Biochemist: How does a binder grip a surface where acidic and basic side chains sit among exposed hydrophobic ones? That is the problem posed by this cupin type-2 domain-containing protein from a Dehalococcoidia bacterium.

The target sequence is MRIIRQPDVPKEEATNRAIFFGGRVFSQGFVDSNSSKFFNMAVVSFEKGARNKFHVHSSDQILYVTDGTGIVATEDQEHIVSSGTTIHVPAGEKHWHGATGNSEFAHITITSVGSTTEIL

The starting nanobody is EVQLVESGGGLVQPGGSLRLSCAASGFTFKHYFMSWVRQAPGKGLEWVSYISGLGLFTNYADSVKGRFTISRDNSKNTLYLQMNSLRAEDTASYYCARESSSSPDFDVWGQGTLVTVSS

Co-folded model of the target and the binder:
Amino acid sequence: MRIIRQPDVPKEEATNRAIFFGGRVFSQGFVDSNSSKFFNMAVVSFEKGARNKFHVHSSDQILYVTDGTGIVATEDQEHIVSSGTTIHVPAGEKHWHGATGNSEFAHITITSVGSTTEIL
Amino acid sequence: EVQLVESGGGLVQPGGSLRLSCAASGFTFKHYFMSWVRQAPGKGLEWVSYISGLGLFTNYADSVKGRFTISRDNSKNTLYLQMNSLRAEDTASYYCARESSSSPDFDVWGQGTLVTVSS
């Protein structure tokens, strides 16, 4: 059994990845293929106005909002989301998400081990 | 063919207001983030604002925040920039730009519309 406190995991800047736009983005990894057969789990933190681009995952993705206010969207829907909200993104669904212009935004992300991301 | 056409530029006094329009054609407008980008005489490009495909998510450069408002009407395939409390430093050519879906740059640009803020 591994017990990990979020403050003990260093934030790593992810802003330079092509998928992110509009501000600084950080990632904290908790579970990956070194510790789980099935799950990748991380916390992703967005500065105000930071977002990713439209993309798809090869696996389902679960987001759980831990802090602030953000937007999650498909091509035909845009939704404001806040702490305590779960978002299920089926594999292959084109979507994006990020912080509003007035708030930081952070969420847990869970995907399967081996999941890939394609920017569209 | 994919086109963006700006209009609404002109001469205005400091403290005045102006509304820019950008007509989009040849693509599914609501699927794209859109931006306004400006270029002052003899200067480089400065990003001004963007808006999400359905309009819920907006952001602004600090230099225009609180004075400029980006909006869109997807039924008319039109992007707008409402510019209030204009200053001399807002003098520039203003370009409508479509955000690339695959890279951090813009893949379609309009011709620009000139805004001059002067007494």
């Amino acid at each position: 059994m591994r017990i990990i406190r979020q403050p003990d995991v260093p934030k790593e800047e992810a802003t330079n990845r092509a998928i992110f736009f509009g501000g600084r983005v950080f990632s904290q990894g908790f579970v990956d293929s070194n510790s789980s057969k099935f799950f990748n789990m991380a916390v992703v933190s967005f500065e105000k106005g930071a977002r990713n681009k439209f993309h798809v995952h090869s696996s389902d993705q679960i987001l759980y909002v831990t802090d602030g206010t953000g937007i999650v969207a498909t091509e035909d829907q845009e939704h404001i989301v806040s702490s305590g909200t779960t978002i299920h993104v089926p594999a292959g669904e084109k979507h994006w998400h990020g912080a509003t212009g007035n708030s930081e935004f952070a969420h847990i992300t869970i995907t399967s081990v081996g999941s890939t991301t394609e920017i569209l | 063919e994919v086109q963006l056409v700006e209009s609404g530029g002109g001469l205005v006094q400091p403290g005045g207001s102006l509304r820019l329009s950008c007509a989009a054609s040849g693509f599914t407008f609501k699927h794209y983030f859109m931006s306004w980008v400006r270029q002052a005489p003899g200067k480089g490009l400065e990003w001004v604002s963007y808006i999400s495909g359905l309009g819920l998510f907006t952001n602004y450069a600090d230099s225009v925040k609180g004075r400029f408002t980006i909006s869109r009407d997807n039924s008319k395939n039109t992007l707008y920039l409402q510019m209030n409390s204009l200053r001399a430093e807002d003098t520039a050519s203003y370009y409508c730009a479509r955000e690339s879906s695959s890279s951090p740059d813009f893949d379609v640009w309009g011709q620009g519309t000139l805004v001059t803020v002067s007494s």

Structural biologist: It has to cover the greasy patches without stranding a charge. All structures and outcomes here are computed, not measured, with each effect judged by comparing modelled interfaces. Numbering runs sequentially along each chain, without an antibody scheme.

Biochemist: Take the nanobody mutation F57->I, in CDR2. The phenylalanine lies against target G49, R51, I71, W96, A99 and T100.

Structural biologist: Predicted binding is weaker, and the model cannot place the binder reliably. A shorter, branched side chain probably covers that broad patch poorly.

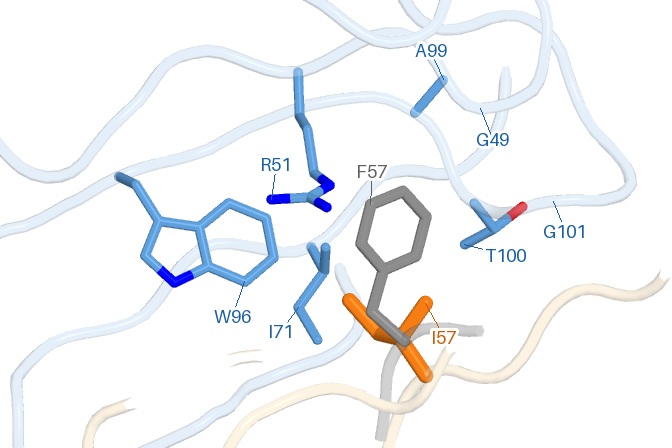
F57->I near target G49, R51, I71 and W96, with the old side chain gray, the new one orange and target residues blue. Dashes in these pictures mark polar contacts in a single prediction; the text counts only contacts that most of the models share.

Biochemist: What about G53->I, also in CDR2? The glycine backbone hydrogen-bonds to target E78.

Structural biologist: The calculation disfavors it, again without a trustworthy pose. Isoleucine may be too bulky here.

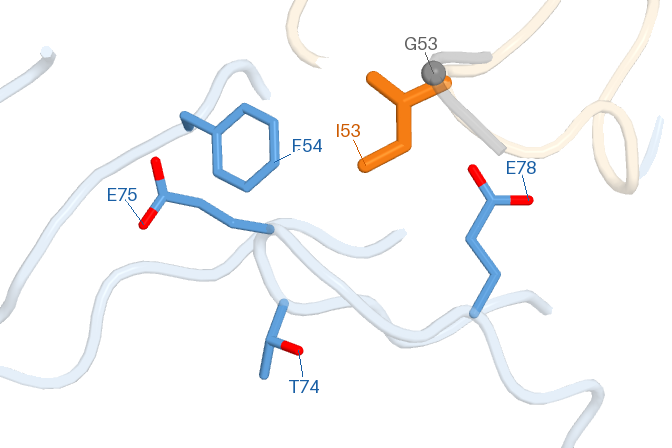
G53->I near target F54, E75 and E78.

Biochemist: And G53->P, replacing that same E78-bonded glycine?

Structural biologist: It is predicted to improve binding and becomes the best design so far. Proline touches target F54 and W96, although the E78 bond goes, as does binder K30's salt bridge to target D76. Its compact ring plausibly adds nonpolar contact while stiffening the loop.

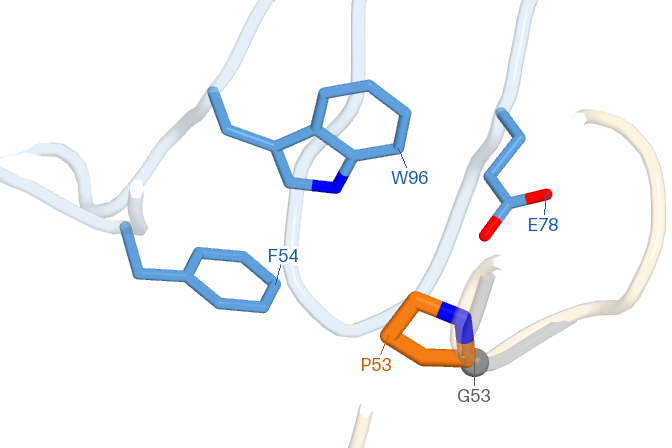
G53->P near target F54, E78 and W96.

Biochemist: Y50->D changes a CDR2 tyrosine that rests on target F21 and R51 and hydrogen-bonds to the G49 backbone.

Structural biologist: Predicted binding is stronger, so D50 is carried forward. It forms a salt bridge with R51, which likely outweighs the lost ring contacts. Binder L56 and N59 pick up target I71 and G101 respectively, while binder F57 leaves W96 and A99.

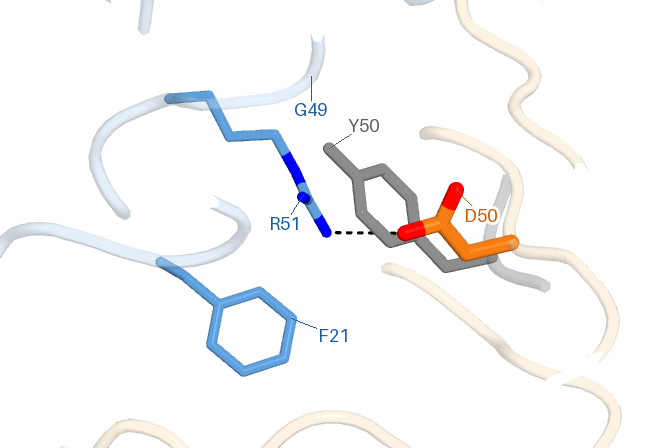
Y50->D near target F21, G49 and R51.

Biochemist: How does P53->L fare? The proline now leans on target F54.

Structural biologist: It is strongly disfavored by the calculation. Leucine keeps F54 and bonds to E78 through its backbone, but binder G55 loses its own E78 bond and binder H31 leaves target E75. As with isoleucine, extra bulk may distort the loop's fit.

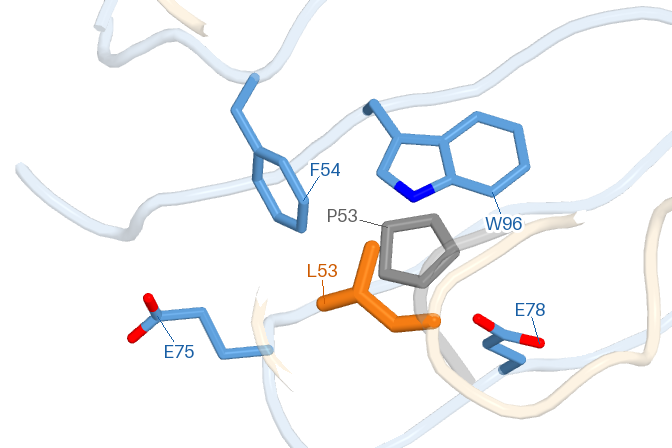
P53->L near target F54, E75, E78 and W96.

Biochemist: L56->Y alters a CDR2 leucine that contacts target I71, E78, H79 and I80, with a backbone bond to E78.

Structural biologist: Predicted binding is much weaker. Tyrosine retains only E78, binder F57 slides from target G49 and T100 toward E78 and I80, and binder G55's bond disappears. The ring seems not to fit where leucine nestles.

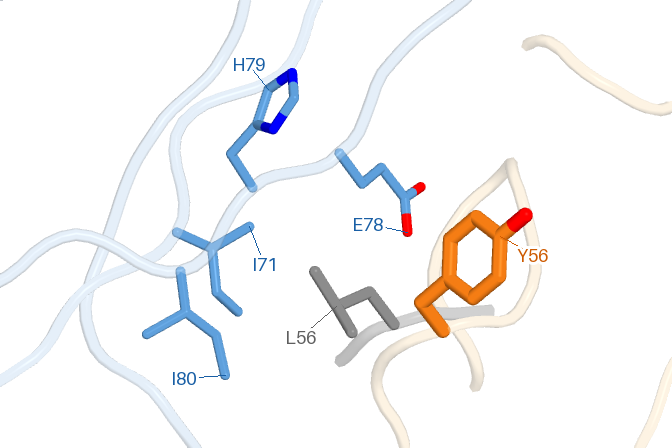
L56->Y near target I71, E78, H79 and I80.

Biochemist: In CDR1, H31->N replaces a histidine lying against target E75.

Structural biologist: Predicted binding is essentially unchanged, and H31 stays. Asparagine only grazes target F54 and E75, and binder L56 loses target I71, so the histidine's contact appears to matter little.

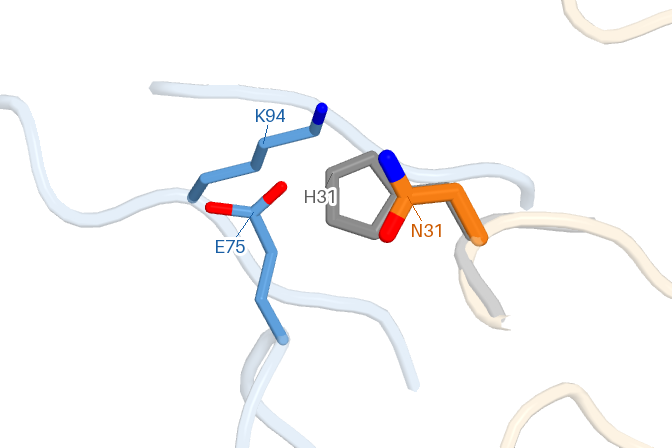
H31->N near target E75 and K94.

Biochemist: Consider P53->A with L54->S. The proline touches target F54, while the CDR2 leucine runs along target D76, Q77 and E78, its backbone bonded to E78.

Structural biologist: The pair is predicted to impair binding severely, and no dependable pose emerges. Both mutations remove nonpolar surface, but this variant cannot apportion the blame.

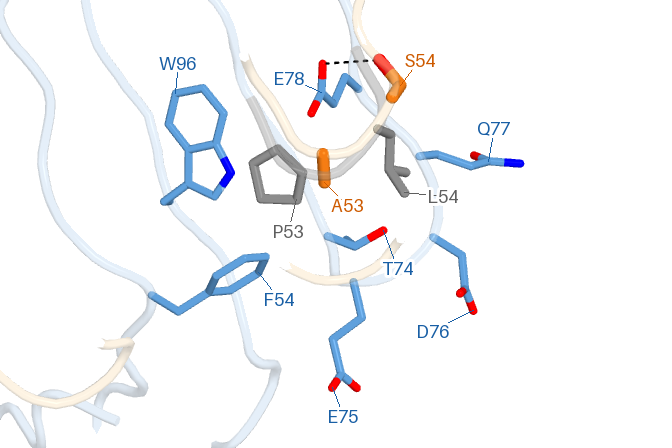
P53->A and L54->S near target F54, D76, Q77 and E78.

Biochemist: Then L54->S alone, at that same stretch from D76 to E78?

Structural biologist: Predicted binding is again far weaker, with the placement uncertain. This mutation suffices for a large loss, leaving the alanine's effect unknown. Leucine probably covers the carbon-rich parts of those polar residues and steadies the backbone bond.

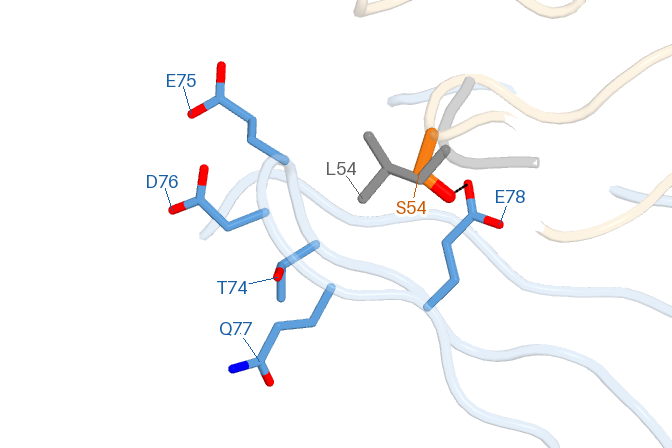
L54->S near target D76, Q77 and E78.

Biochemist: In CDR3 come S101->R and S102->T. S101 just brushes target K53, I119 and L120, and S102 brushes target A18 and K53.

Structural biologist: The calculation favors the pair, making this the best design so far. R101 lies against target F54 and L120, bonds to the L120 backbone and forms a salt bridge with E75, despite the like charge of nearby target K94. T102 only skims K53, I119 and L120. Arginine's reach is the likelier cause, but neither mutation is isolated.

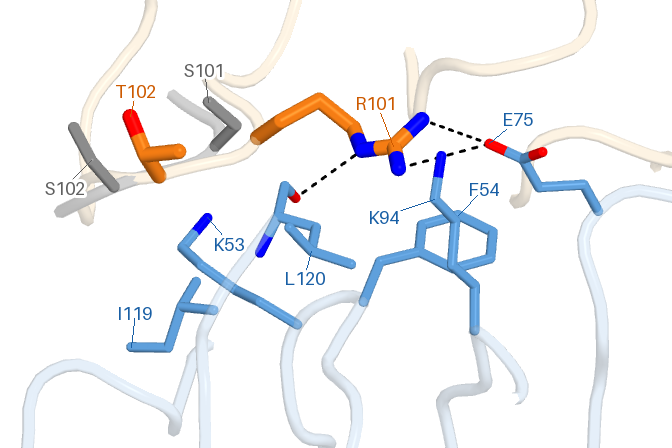
S101->R and S102->T near target K53, F54, E75, K94 and L120.

Biochemist: D105->Y changes a CDR3 aspartate that scarcely meets target F21.

Structural biologist: The prediction hardly moves, so D105 remains. Tyrosine is just as marginal at F21, suggesting a peripheral position.

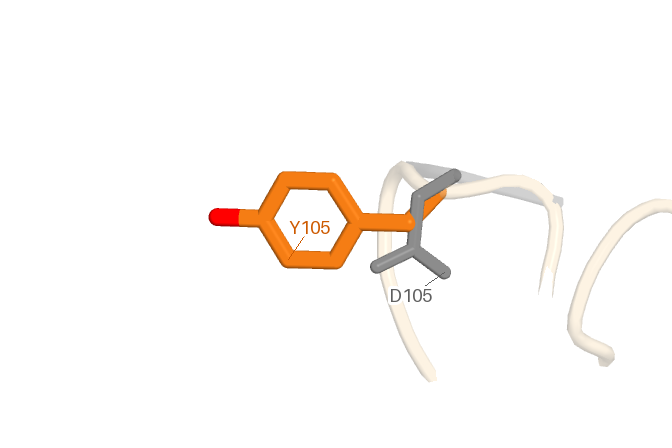
D105->Y, with no target residue close enough to draw.

Biochemist: What of F57->V with P104->A? F57 currently contacts target G49, I71 and T100, and P104 in CDR3 rests on target F21.

Structural biologist: Together they are predicted to impair binding, even though binder K30 regains its salt bridge to target D76. Alanine keeps F21, but valine holds only I71. Lost coverage at 57 is a plausible cause, though the proline's removal may contribute.

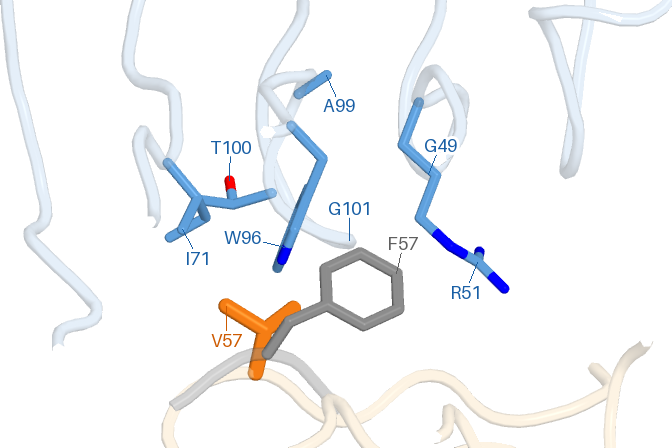
F57->V near target G49, I71 and T100.

Biochemist: S100->V and S103->E replace CDR3 serines whose backbones hydrogen-bond to target K53.

Structural biologist: This variant is disfavored by the calculation. The pose shifts and both bonds vanish: V100 grazes target F21, and E103 finds no lasting partner. Binder H31 and F33 gain contacts, but binder L56 leaves target H79 and I80, and binder G55 loses E78. Either mutation might be reshaping CDR3.

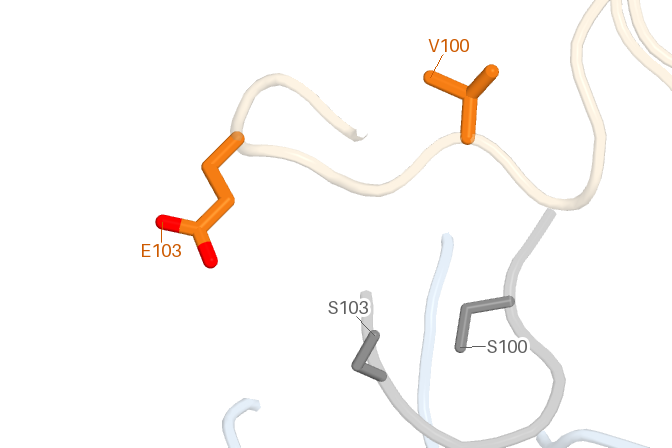
S100->V and S103->E, with the old binder laid onto the new pose and no target residue close enough to draw.

Biochemist: And D105->E, at the aspartate on the fringe of target F21?

Structural biologist: Predicted binding stays about level, and the aspartate is kept. Glutamate also hardly reaches F21, so neither length nor charge seems important here.

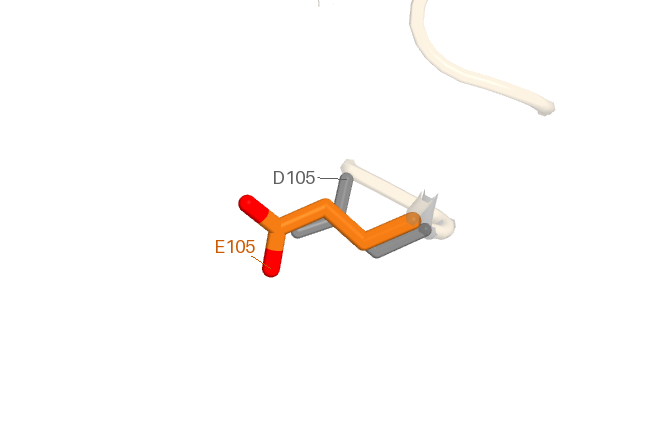
D105->E, with no target residue close enough to draw.

Biochemist: D50->Y puts tyrosine back where aspartate pairs with target R51.

Structural biologist: Predicted binding is weaker. Tyrosine only skims target G49 and R51, binder F57 drifts toward target H79 and I80, and binder G55 and L56 lose contacts. Both directions of this swap point to the salt bridge's value.

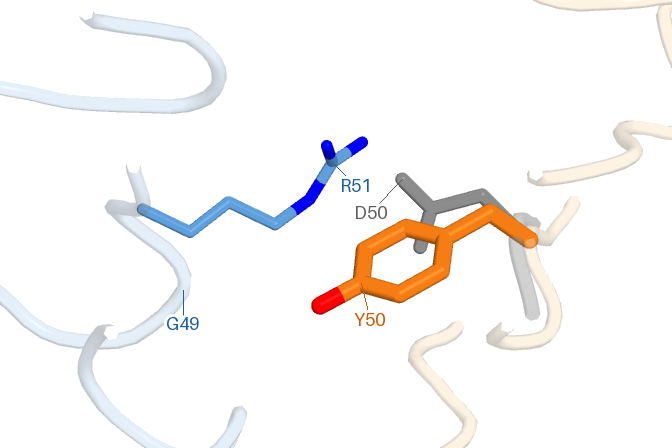
D50->Y near target G49 and R51.

Biochemist: How about F57->M, with the ring sitting on target G49, I71 and T100?

Structural biologist: The calculation sees little difference, so F57 stays. Methionine keeps those contacts and adds target R51 and W96. A long, flexible chain can apparently substitute for the ring, though the contacts don't explain why there is no gain.

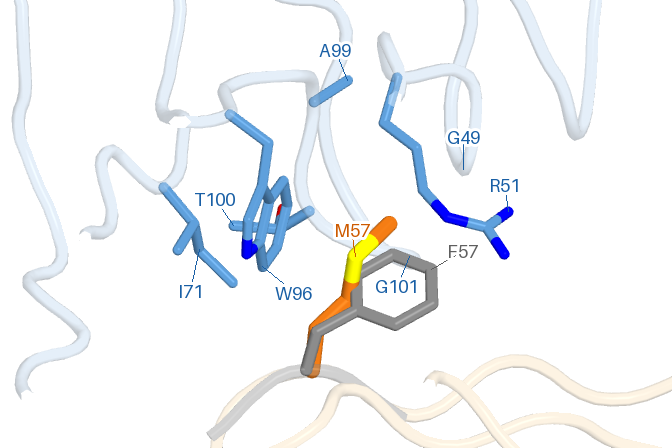
F57->M near target G49, R51, I71, W96 and T100.

Biochemist: And F57->Y, on that same patch?

Structural biologist: It is predicted to improve binding, giving a new best design so far. Tyrosine keeps target G49, I71 and T100, adds R51 and hydrogen-bonds to the G49 backbone. The hydroxyl probably supplies a polar anchor without sacrificing coverage.

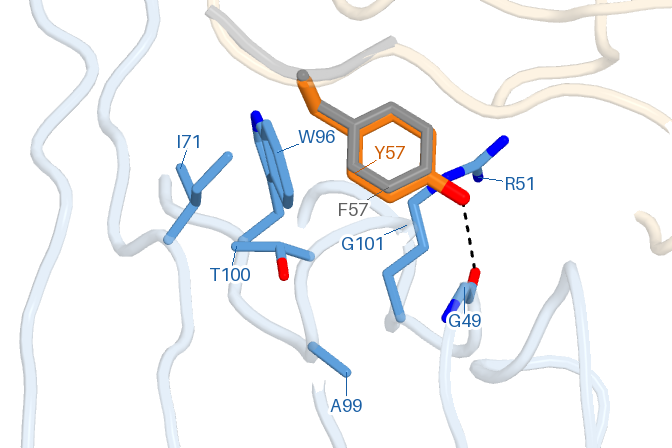
F57->Y near target G49, R51, I71 and T100.

Biochemist: Y57->S exchanges that tyrosine, with its G49 bond and its contacts to R51, I71 and T100, for serine.

Structural biologist: Predicted binding weakens. Serine reaches only target I71, binder F106 leaves target F21, and binder N59 trades its packing against target G101 for a backbone bond. A hydroxyl seems to need the ring's reach.

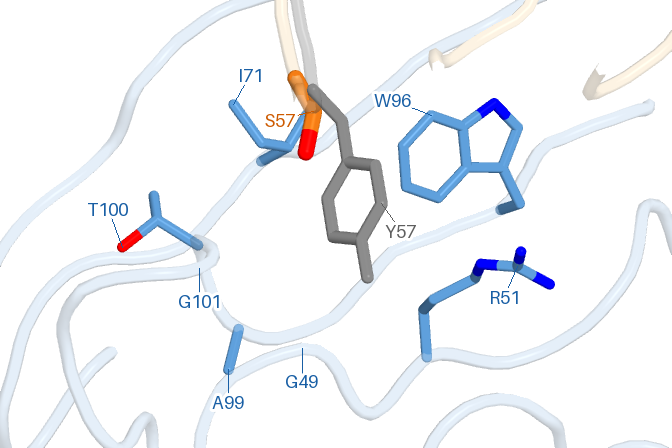
Y57->S near target G49, R51, I71 and T100.

Biochemist: What about P53->V with S103->G? The proline touches target F54, and the serine's backbone bonds to target K53.

Structural biologist: The calculation disfavors the combination. Both contacts survive and binder Y57 gains target W96, but binder H31 leaves target E75 and binder P104 leaves target F21. Looser loops could be responsible, though the two effects cannot be separated.

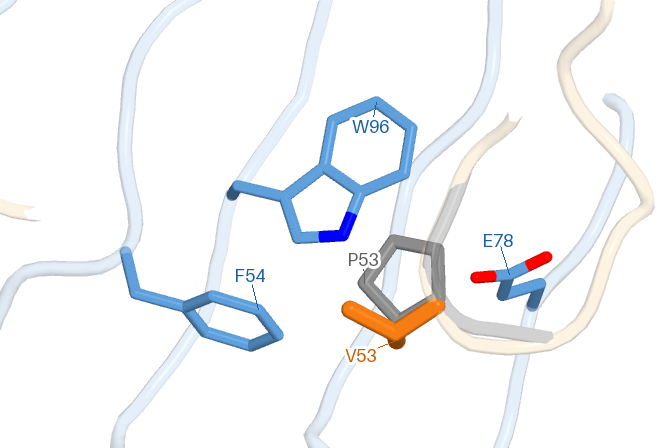
P53->V near target F54, E78 and W96.

Biochemist: Which design comes out best overall?

Structural biologist: The one carrying Y50->D, G53->P, F57->Y, S101->R and S102->T. Its predicted binding is far stronger than the start's, and its interface is modelled with confidence.

Its sequence is EVQLVESGGGLVQPGGSLRLSCAASGFTFKHYFMSWVRQAPGKGLEWVSDISPLGLYTNYADSVKGRFTISRDNSKNTLYLQMNSLRAEDTASYYCARESRTSPDFDVWGQGTLVTVSS

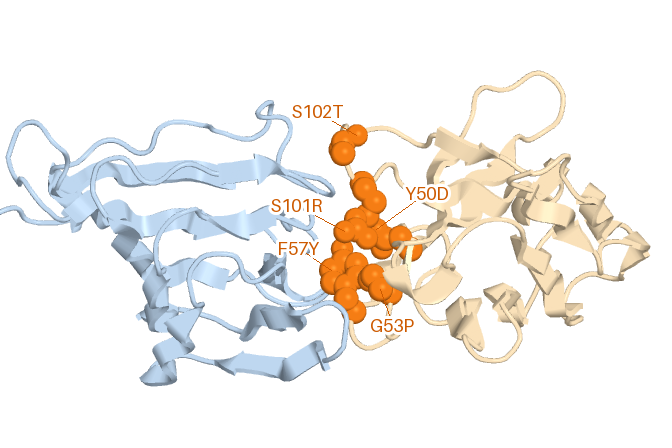
The whole final complex, with the target pale blue, the binder pale orange and side chains that differ from the start as orange spheres.

Biochemist: So what does this target want from a binder?

Structural biologist: The predictions favor a closely fitted CDR2: aspartate at 50 to pair with target R51, compact proline at 53 against target F54, and leucines at 54 and 56 along the backbone-bonded stretch around target E78. Position 57 needs reach across the target's G49, I71 and T100 patch, best supplied by tyrosine.

In CDR3, they favor arginine at 101 beside target E75 and L120, seen only together with T102, and keeping the backbone bonds from serines 100 and 103 to target K53. Binder E99, bridging target R51 and K53, and binder F33, against target R51 and W96, also line the modelled interface but are untested. Positions 31 and 105 look tolerant. The calculations argue against bulky aliphatic residues at 53, serine at 54, tyrosine at 50 or 56, and short or beta-branched side chains at 57.